A protein surface made of exposed strand edges and loops poses a double problem: its backbone needs hydrogen-bond partners, while the greasy and charged side chains around it need compatible neighbours. The target here, a polymer-forming cytoskeletal protein from Odoribacter, offers such a site to a 71-residue minibinder.

Target sequence: MGQSDFNIGNSGSLILEGTVVKGDIFSDKNVCLKGTLTGNVHCKATFFLPAGAKVEGNVSCADLLSAGLITGDVQVSGKACLKESAVIKGHLVTSCLLLHPRTVIEKGLKLQDRTVK

Starting binder sequence: SPNWEDQIVSVLLEPEDPEEAPRQVREGIAKVMRIFEKEPGVLAVRFLGVRELPGGIWEATFLVRRKKPNQ

Structure prediction before any mutation:
Amino acid sequence: MGQSDFNIGNSGSLILEGTVVKGDIFSDKNVCLKGTLTGNVHCKATFFLPAGAKVEGNVSCADLLSAGLITGDVQVSGKACLKESAVIKGHLVTSCLLLHPRTVIEKGLKLQDRTVK
Amino acid sequence: SPNWEDQIVSVLLEPEDPEEAPRQVREGIAKVMRIFEKEPGVLAVRFLGVRELPGGIWEATFLVRRKKPNQ
Repeated sequence: MGQSDFNIGNSGSLILEGTVVKGDIFSDKNVCLKGTLTGNVHCKATFFLPAGAKVEGNVSCADLLSAGLITGDVQVSGKACLKESAVIKGHLVTSCLLLHPRTVIEKGLKLQDRTVK
Repeated sequence: SPNWEDQIVSVLLEPEDPEEAPRQVREGIAKVMRIFEKEPGVLAVRFLGVRELPGGIWEATFLVRRKKPNQ
């Protein structure tokens, strides 16, 4: 699966391949991270993490489409879609999981009702 | 009064192609069970069944027994 499958459309933020961000991302809109982030992601919309991209920290988002590496814990209030190369080193908590059979979740998985904020 | 609770949950599996789907789905079910078992507080995991949905998506259903939160 290629990175062209990750499209944020006309509304959202794109961090390009080769970029390293140190700090946290807070967004009310879609975010696609093609680079590396050392820090946490707090996205109220869809977080896209293509193959080769990495988050060294935790991810909280409404929906997740990942083929990349997340080293921390992941909380998705809606749907988590994990593609073949996706790795989550921490725990995944989500309401709905679409999983490629080769995806890696190292520490655990909890499926629960959507959290109302 | 038991100190545990049961949750029925489903995970959607997306195999690469129809020829490999039976094998990849079985491997995915086994993987999902192992991942559920790693979550703290999980006492048991039981596979309940699987069905094919439109678009080549497979829905696997599990029973997950967990310790109640304050125990």

Every structure and every effect on binding described here comes from computation, not from measurement. In the starting model, the binder's first strand pairs with the target backbone at L97 and L99, and its helix lies along the target from P101 to L111. Each step makes one mutation in the running best, which is initially the starting binder.

Q: Step 1 changes E to Y at position 16, in a binder loop. The glutamate rests against target H100 and hydrogen-bonds to it, but lies near the like charge of target E84. How does predicted binding change?

A: It stays about as is, and the mutation is not kept. The tyrosine touches target H100, P101 and R102 and hydrogen-bonds to R102. These contacts bring no net gain, perhaps because fitting a large ring here has its own cost.

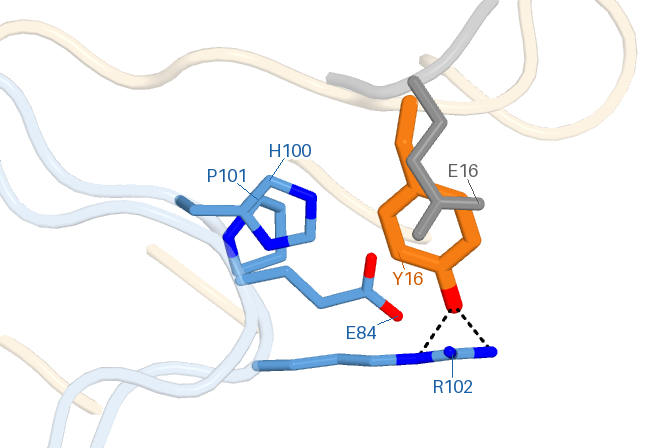
E to Y at position 16, with the old side chain in gray, the new one in orange, and target E84, H100, P101 and R102 in blue. In every panel, a dashed line is a polar contact in that particular model; the text counts only contacts that most of the models share.

Q: Binder R66, on the third strand, lies against target K110. Does R to K at position 66 weaken or strengthen the modelled association?

A: It does neither, so the running best stands. The lysine has no lasting contact with the target, which suggests that the arginine's contact contributes little.

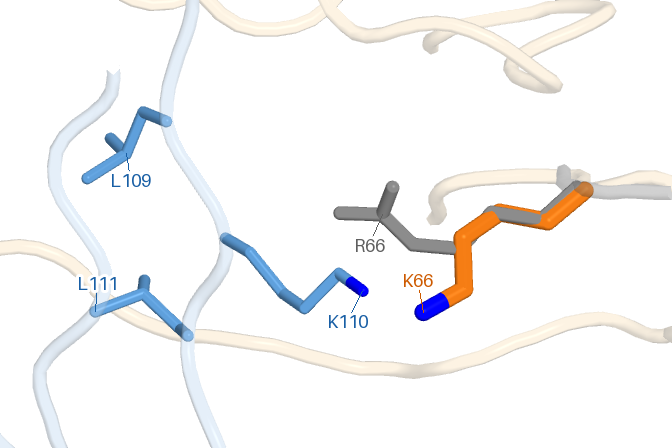
R to K at position 66, shown with target L109, K110 and L111.

Q: Binder S10, on the first strand, only grazes target L111. Where does S to I at position 10 land relative to the running best?

A: Far below it in predicted binding. The binder cannot be placed reliably on the target, so there are no new contacts to read. Possibly a bulky, branched side chain disturbs the seating of this pairing strand.

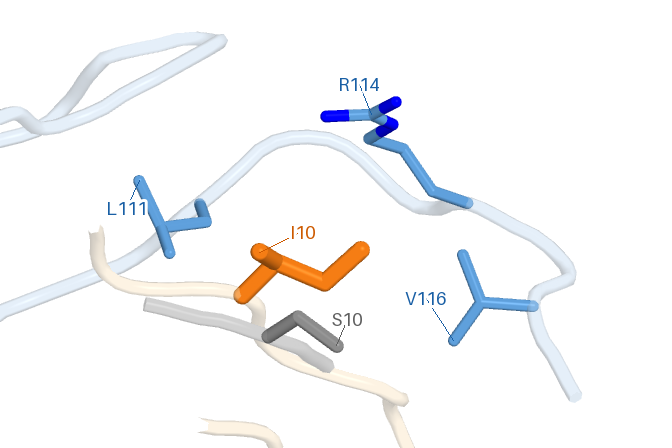
S to I at position 10, with target L111, R114 and V116.

Q: Binder P40 sits in a loop, in slight contact with target H91. Is P to N at position 40 bad news for binding?

A: Yes, the prediction is worse, and the arrangement of the complex becomes uncertain. Proline restricts backbone motion, so its loss may loosen a loop that needs to hold its shape.

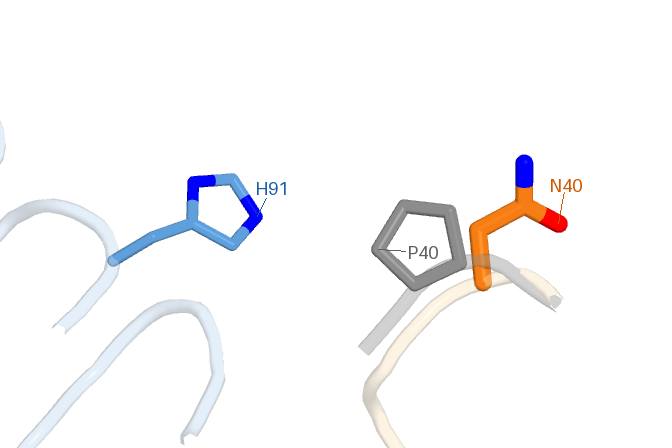
P to N at position 40, beside target H91.

Q: Step 5 returns to binder E16, which touches and hydrogen-bonds to target H100 near the acidic target E84. Weaker or stronger: the binder with E to S at position 16?

A: Much stronger, as computed, and it becomes the running best. Serine keeps a hydrogen bond to target H100 without putting a negative charge near E84, and binder E39 gains a hydrogen bond to the target backbone at L109. Tyrosine also removes the charge yet gains nothing, so serine's small size probably matters.

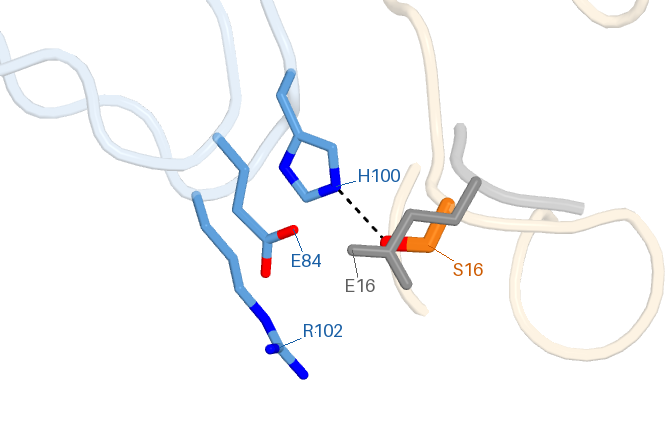
E to S at position 16, with target E84, H100 and R102.

Q: Binder L13, on the first strand, leans on target L99. Would L to I at position 13 disrupt binding?

A: No, modelled binding looks undisturbed, and leucine stays. The isoleucine meets target P101 instead, while binder V11 picks up target L99 and binder K31 settles against P101. The nonpolar contacts seem to be redistributed at little cost.

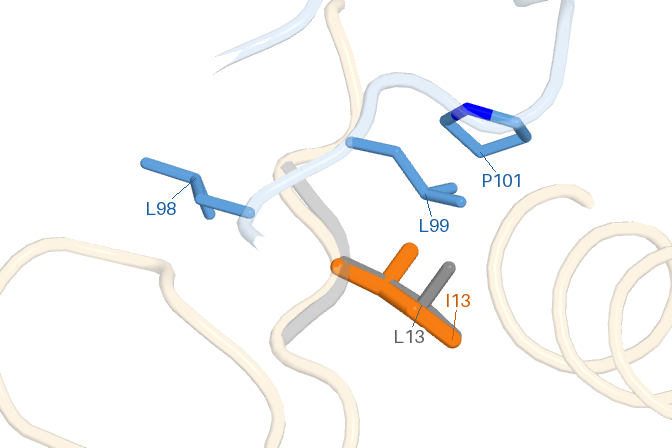
L to I at position 13, alongside target L98, L99 and P101.

Q: Binder E39, in a loop, hydrogen-bonds to target H91 and to the backbone of target L109. Briefly, what does E to M at position 39 do to binding?

A: It sharply erodes predicted binding, and no dependable model of the complex emerges. Methionine's flexible side chain presumably gives up the glutamate's hydrogen bonds without supplying a fit that replaces them.

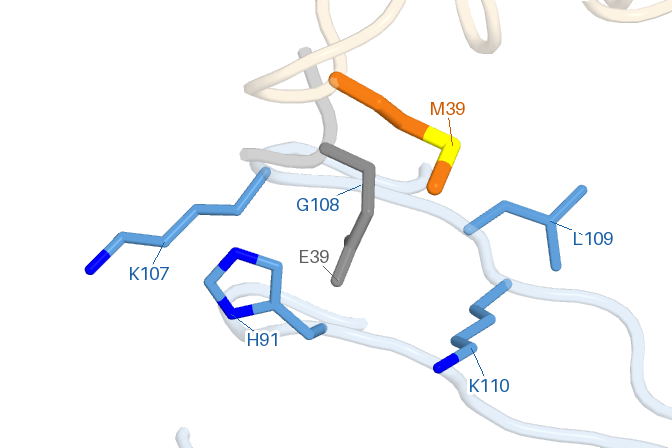
E to M at position 39, with target H91 and K107 through K110.

Q: Step 8 again replaces binder E39, with its hydrogen bonds to target H91 and L109. Does E to Y at position 39 weaken or strengthen the association?

A: It strengthens the computed association, and this variant is the new running best. The tyrosine lies against target H91, V93, G108, L109 and K110. Binder I35 gains a backbone hydrogen bond with target L109 while losing contact with G108. A flat, rigid ring probably covers this patch in a way that methionine cannot.

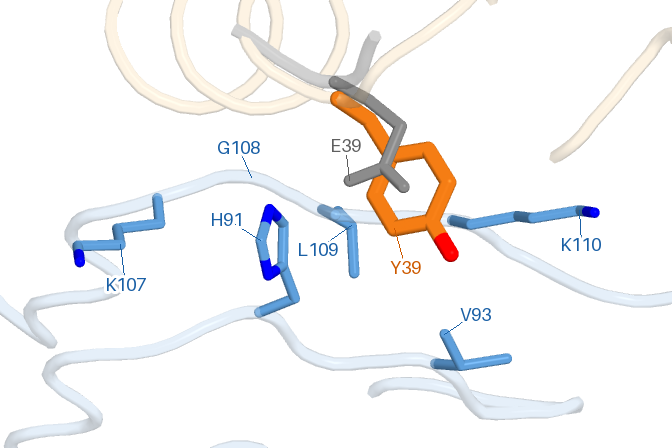
E to Y at position 39, with target H91, V93 and K107 through K110.

Q: Binder F36, on the helix, nestles against target L109 and L111. Where does F to Y at position 36 rank against the running best?

A: Far below it, by prediction. The tyrosine keeps both leucine contacts, adds target K110 and hydrogen-bonds to the backbone of L111. Elsewhere, binder L13 loses target P101 and binder R66 loses K110. Accommodating the hydroxyl may shift the binder, at a cost that the extra hydrogen bond does not repay.

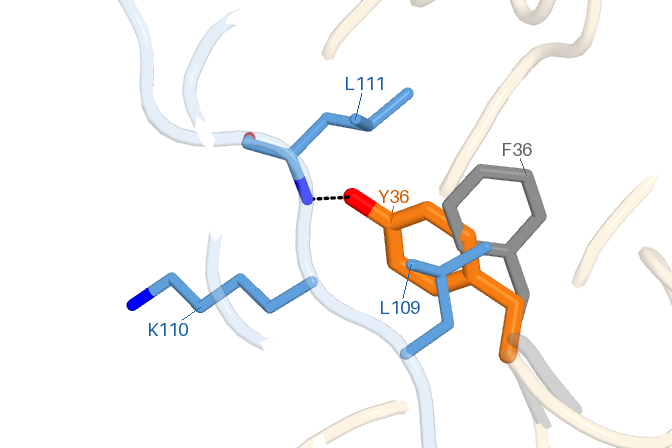
F to Y at position 36, next to target L109, K110 and L111.

Q: Binder V32, also on the helix, brushes target L99 and L109. May I ask whether V to T at position 32 is bad news for binding?

A: It is, as binding is expected to weaken. Threonine holds no stable contact with the target. Binder L13 and P15 also slip from target P101, and binder K38 from target K107. Threonine is close to valine in shape, so the likely trouble is a polar hydroxyl in greasy surroundings.

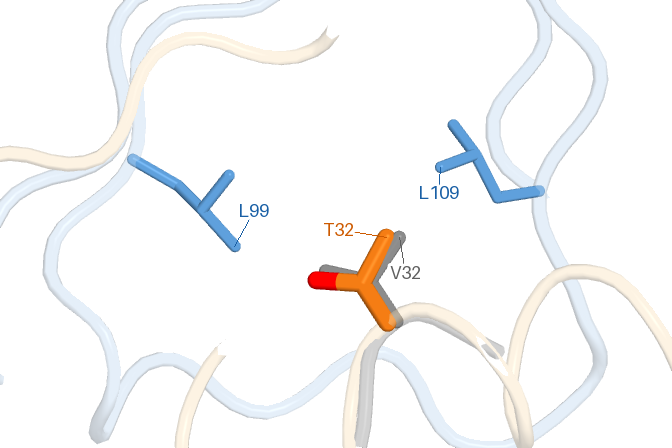
V to T at position 32, with target L99 and L109.

Q: Binder G28 lies in the helix, just within reach of target P101. Weaker or stronger: the binder with G to W at position 28?

A: Weaker, in the model. The tryptophan contacts target H100 and P101, and binder V11 gains target L99. Binder E14 trades its salt bridge with target K83 for contact and a hydrogen bond with H100. Binder P15 loses P101, and binder S16 loses its backbone hydrogen bond to H100. The large ring seems to make room by displacing useful interactions.

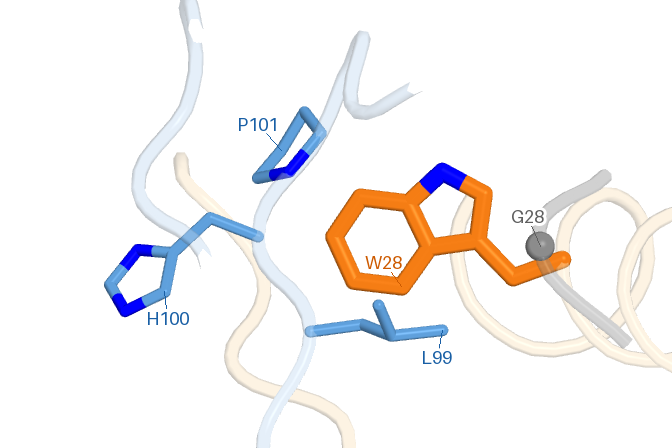
G to W at position 28, with target L99, H100 and P101.

Q: Binder V25, on the helix, has only a glancing contact with target P101. Would V to M at position 25 disrupt binding?

A: Yes, predicted binding suffers. The methionine finds no consistent partner on the target, and the contacts do not explain the decline.

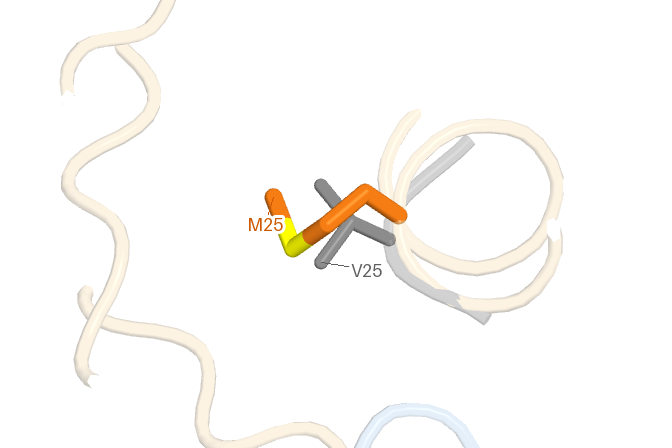
V to M at position 25, with no target residue near enough to be drawn.

Q: Binder Y39 covers target H91, V93, G108, L109 and K110. In short, how does Y to F at position 39 change binding?

A: It leaves computed binding about where it is, so tyrosine is retained. Phenylalanine touches the same residues, and binder K31 gains a hydrogen bond to the backbone of target R102. The comparison suggests that the benefit at position 39 comes from the ring, with little owed to the hydroxyl.

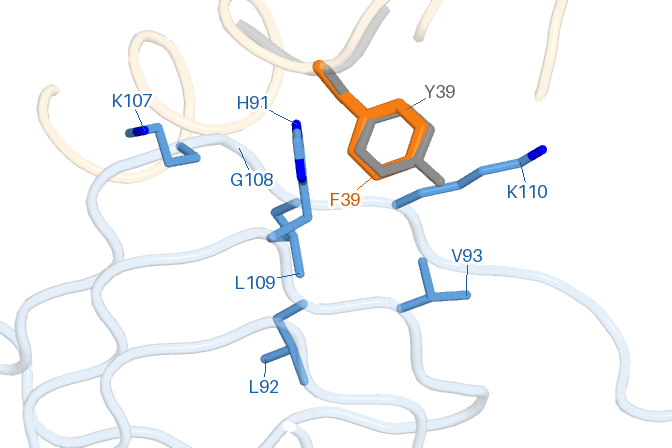
Y to F at position 39, with target H91 through V93 and K107 through K110.

Q: Step 14 revisits binder V32 and its light contact with target L99 and L109. Does V to Y at position 32 weaken or strengthen the association?

A: It greatly weakens the predicted association and leaves the binder's placement in doubt. Tyrosine is probably too large for this space. Taken with threonine, the result points to a position that prefers something both small and nonpolar.

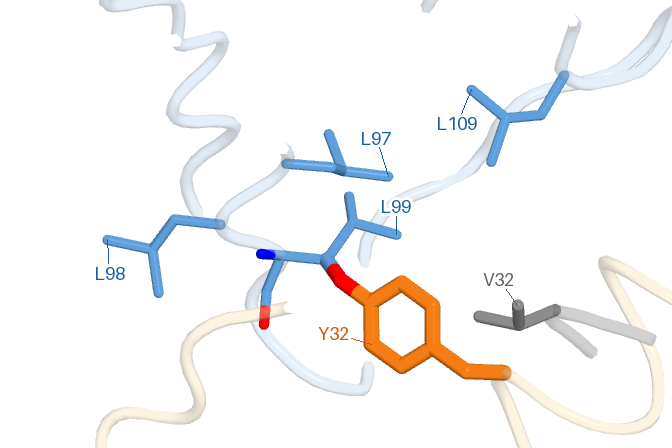
V to Y at position 32, with target L97, L98, L99 and L109.

Q: Binder I57, on the third strand, sits against target L98. Where does I to F at position 57 land relative to the running best?

A: Below it in modelled binding. Phenylalanine still meets target L98, and binder K31 gains a hydrogen bond to the backbone of target R102, so the contacts offer no clear cause. The ring may simply fit less well than a branched aliphatic chain.

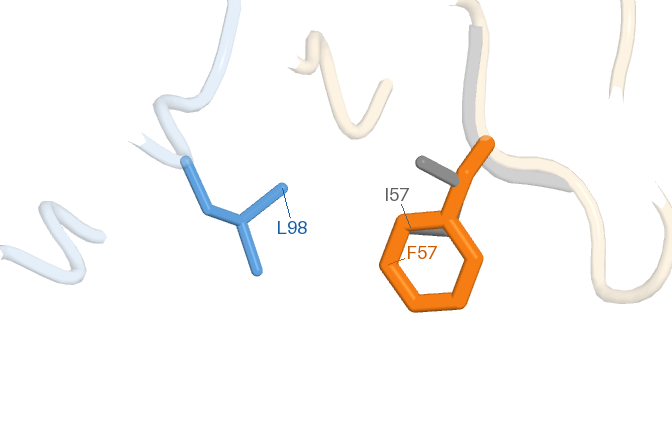
I to F at position 57, beside target L98.

Q: Binder S16 hydrogen-bonds to target H100 through both its backbone and its side chain. Is S to Q at position 16 bad news for binding?

A: Yes, very bad news in the prediction. Glutamine hydrogen-bonds to target E84 and touches H100, but the hydrogen bonds to H100 disappear, and binder L13 and P15 both lose target P101. A longer side chain may pull the loop out of place, which fits serine also outranking glutamate and tyrosine here.

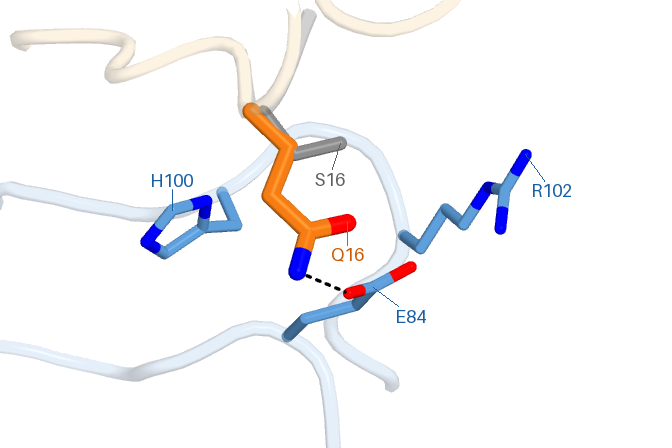
S to Q at position 16, with target E84, H100 and R102.

Q: In the running best, binder K31 on the helix only skims target P101 and R102. Weaker or stronger: the binder with K to N at position 31?

A: Stronger, as predicted, and the mutation is carried forward. Asparagine hydrogen-bonds to the target backbone at P101 and T103, and binder I35 regains target G108. Binder P15 loses P101, binder S16 its backbone bond to target H100, and binder K38 its bond to target E106. Lysine also bonds to P101 and T103 in the starting model, so the shorter amide may just hold these bonds more steadily.

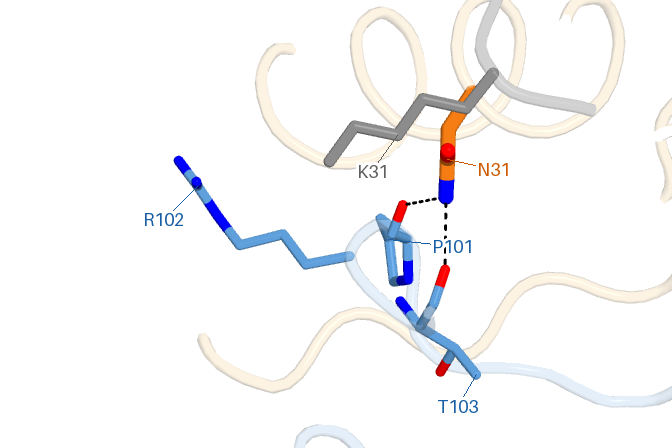
K to N at position 31, with target P101, R102 and T103.

The best design overall combines E to S at position 16, K to N at position 31 and E to Y at position 39. Its predicted binding is far better than that of the start, and its interface is modelled with confidence.

Final binder sequence: SPNWEDQIVSVLLEPSDPEEAPRQVREGIANVMRIFEKYPGVLAVRFLGVRELPGGIWEATFLVRRKKPNQ

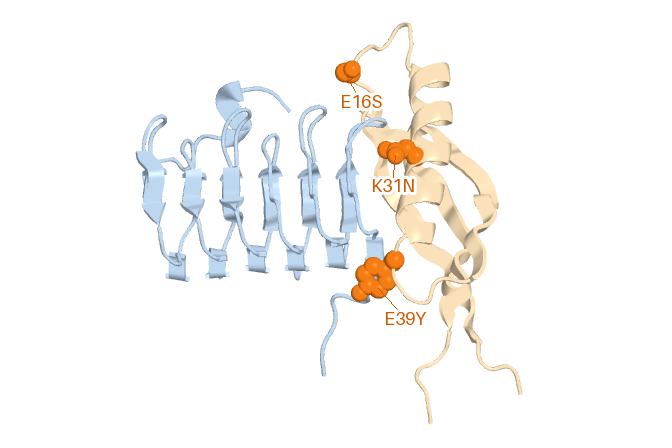
The whole final complex, with the target in pale blue, the binder in pale orange and the side chains that differ from the start as orange spheres.

The predictions favor a binder that satisfies the target's exposed backbone while covering its leucines. Binder L12 and E14 pair with the target strand at L97 and L99, E14 adds a salt bridge to target K83, and binder Q7 hydrogen-bonds to the backbone of target L111. Nonpolar side chains at binder positions 9, 11, 12, 13, 32, 35, 36 and 57 cover target L97, L98, L99, L109 and L111.

Around this core, the models prefer a small hydrogen-bonding residue at binder position 16 for target H100, a short amide at 31 for the target's loop backbone, and an aromatic ring at 39 for the patch around target H91 and V93. Conservative swaps at 13 and 66 are tolerated. The predictions argue against the bulkier replacements tried at 10, 25, 28, 32 and 57, a hydroxyl at 32 or 36, a long side chain at 16, methionine at 39 and asparagine in place of proline at 40. Several of these positions hardly reach the target, so light contact should not be read as freedom to mutate.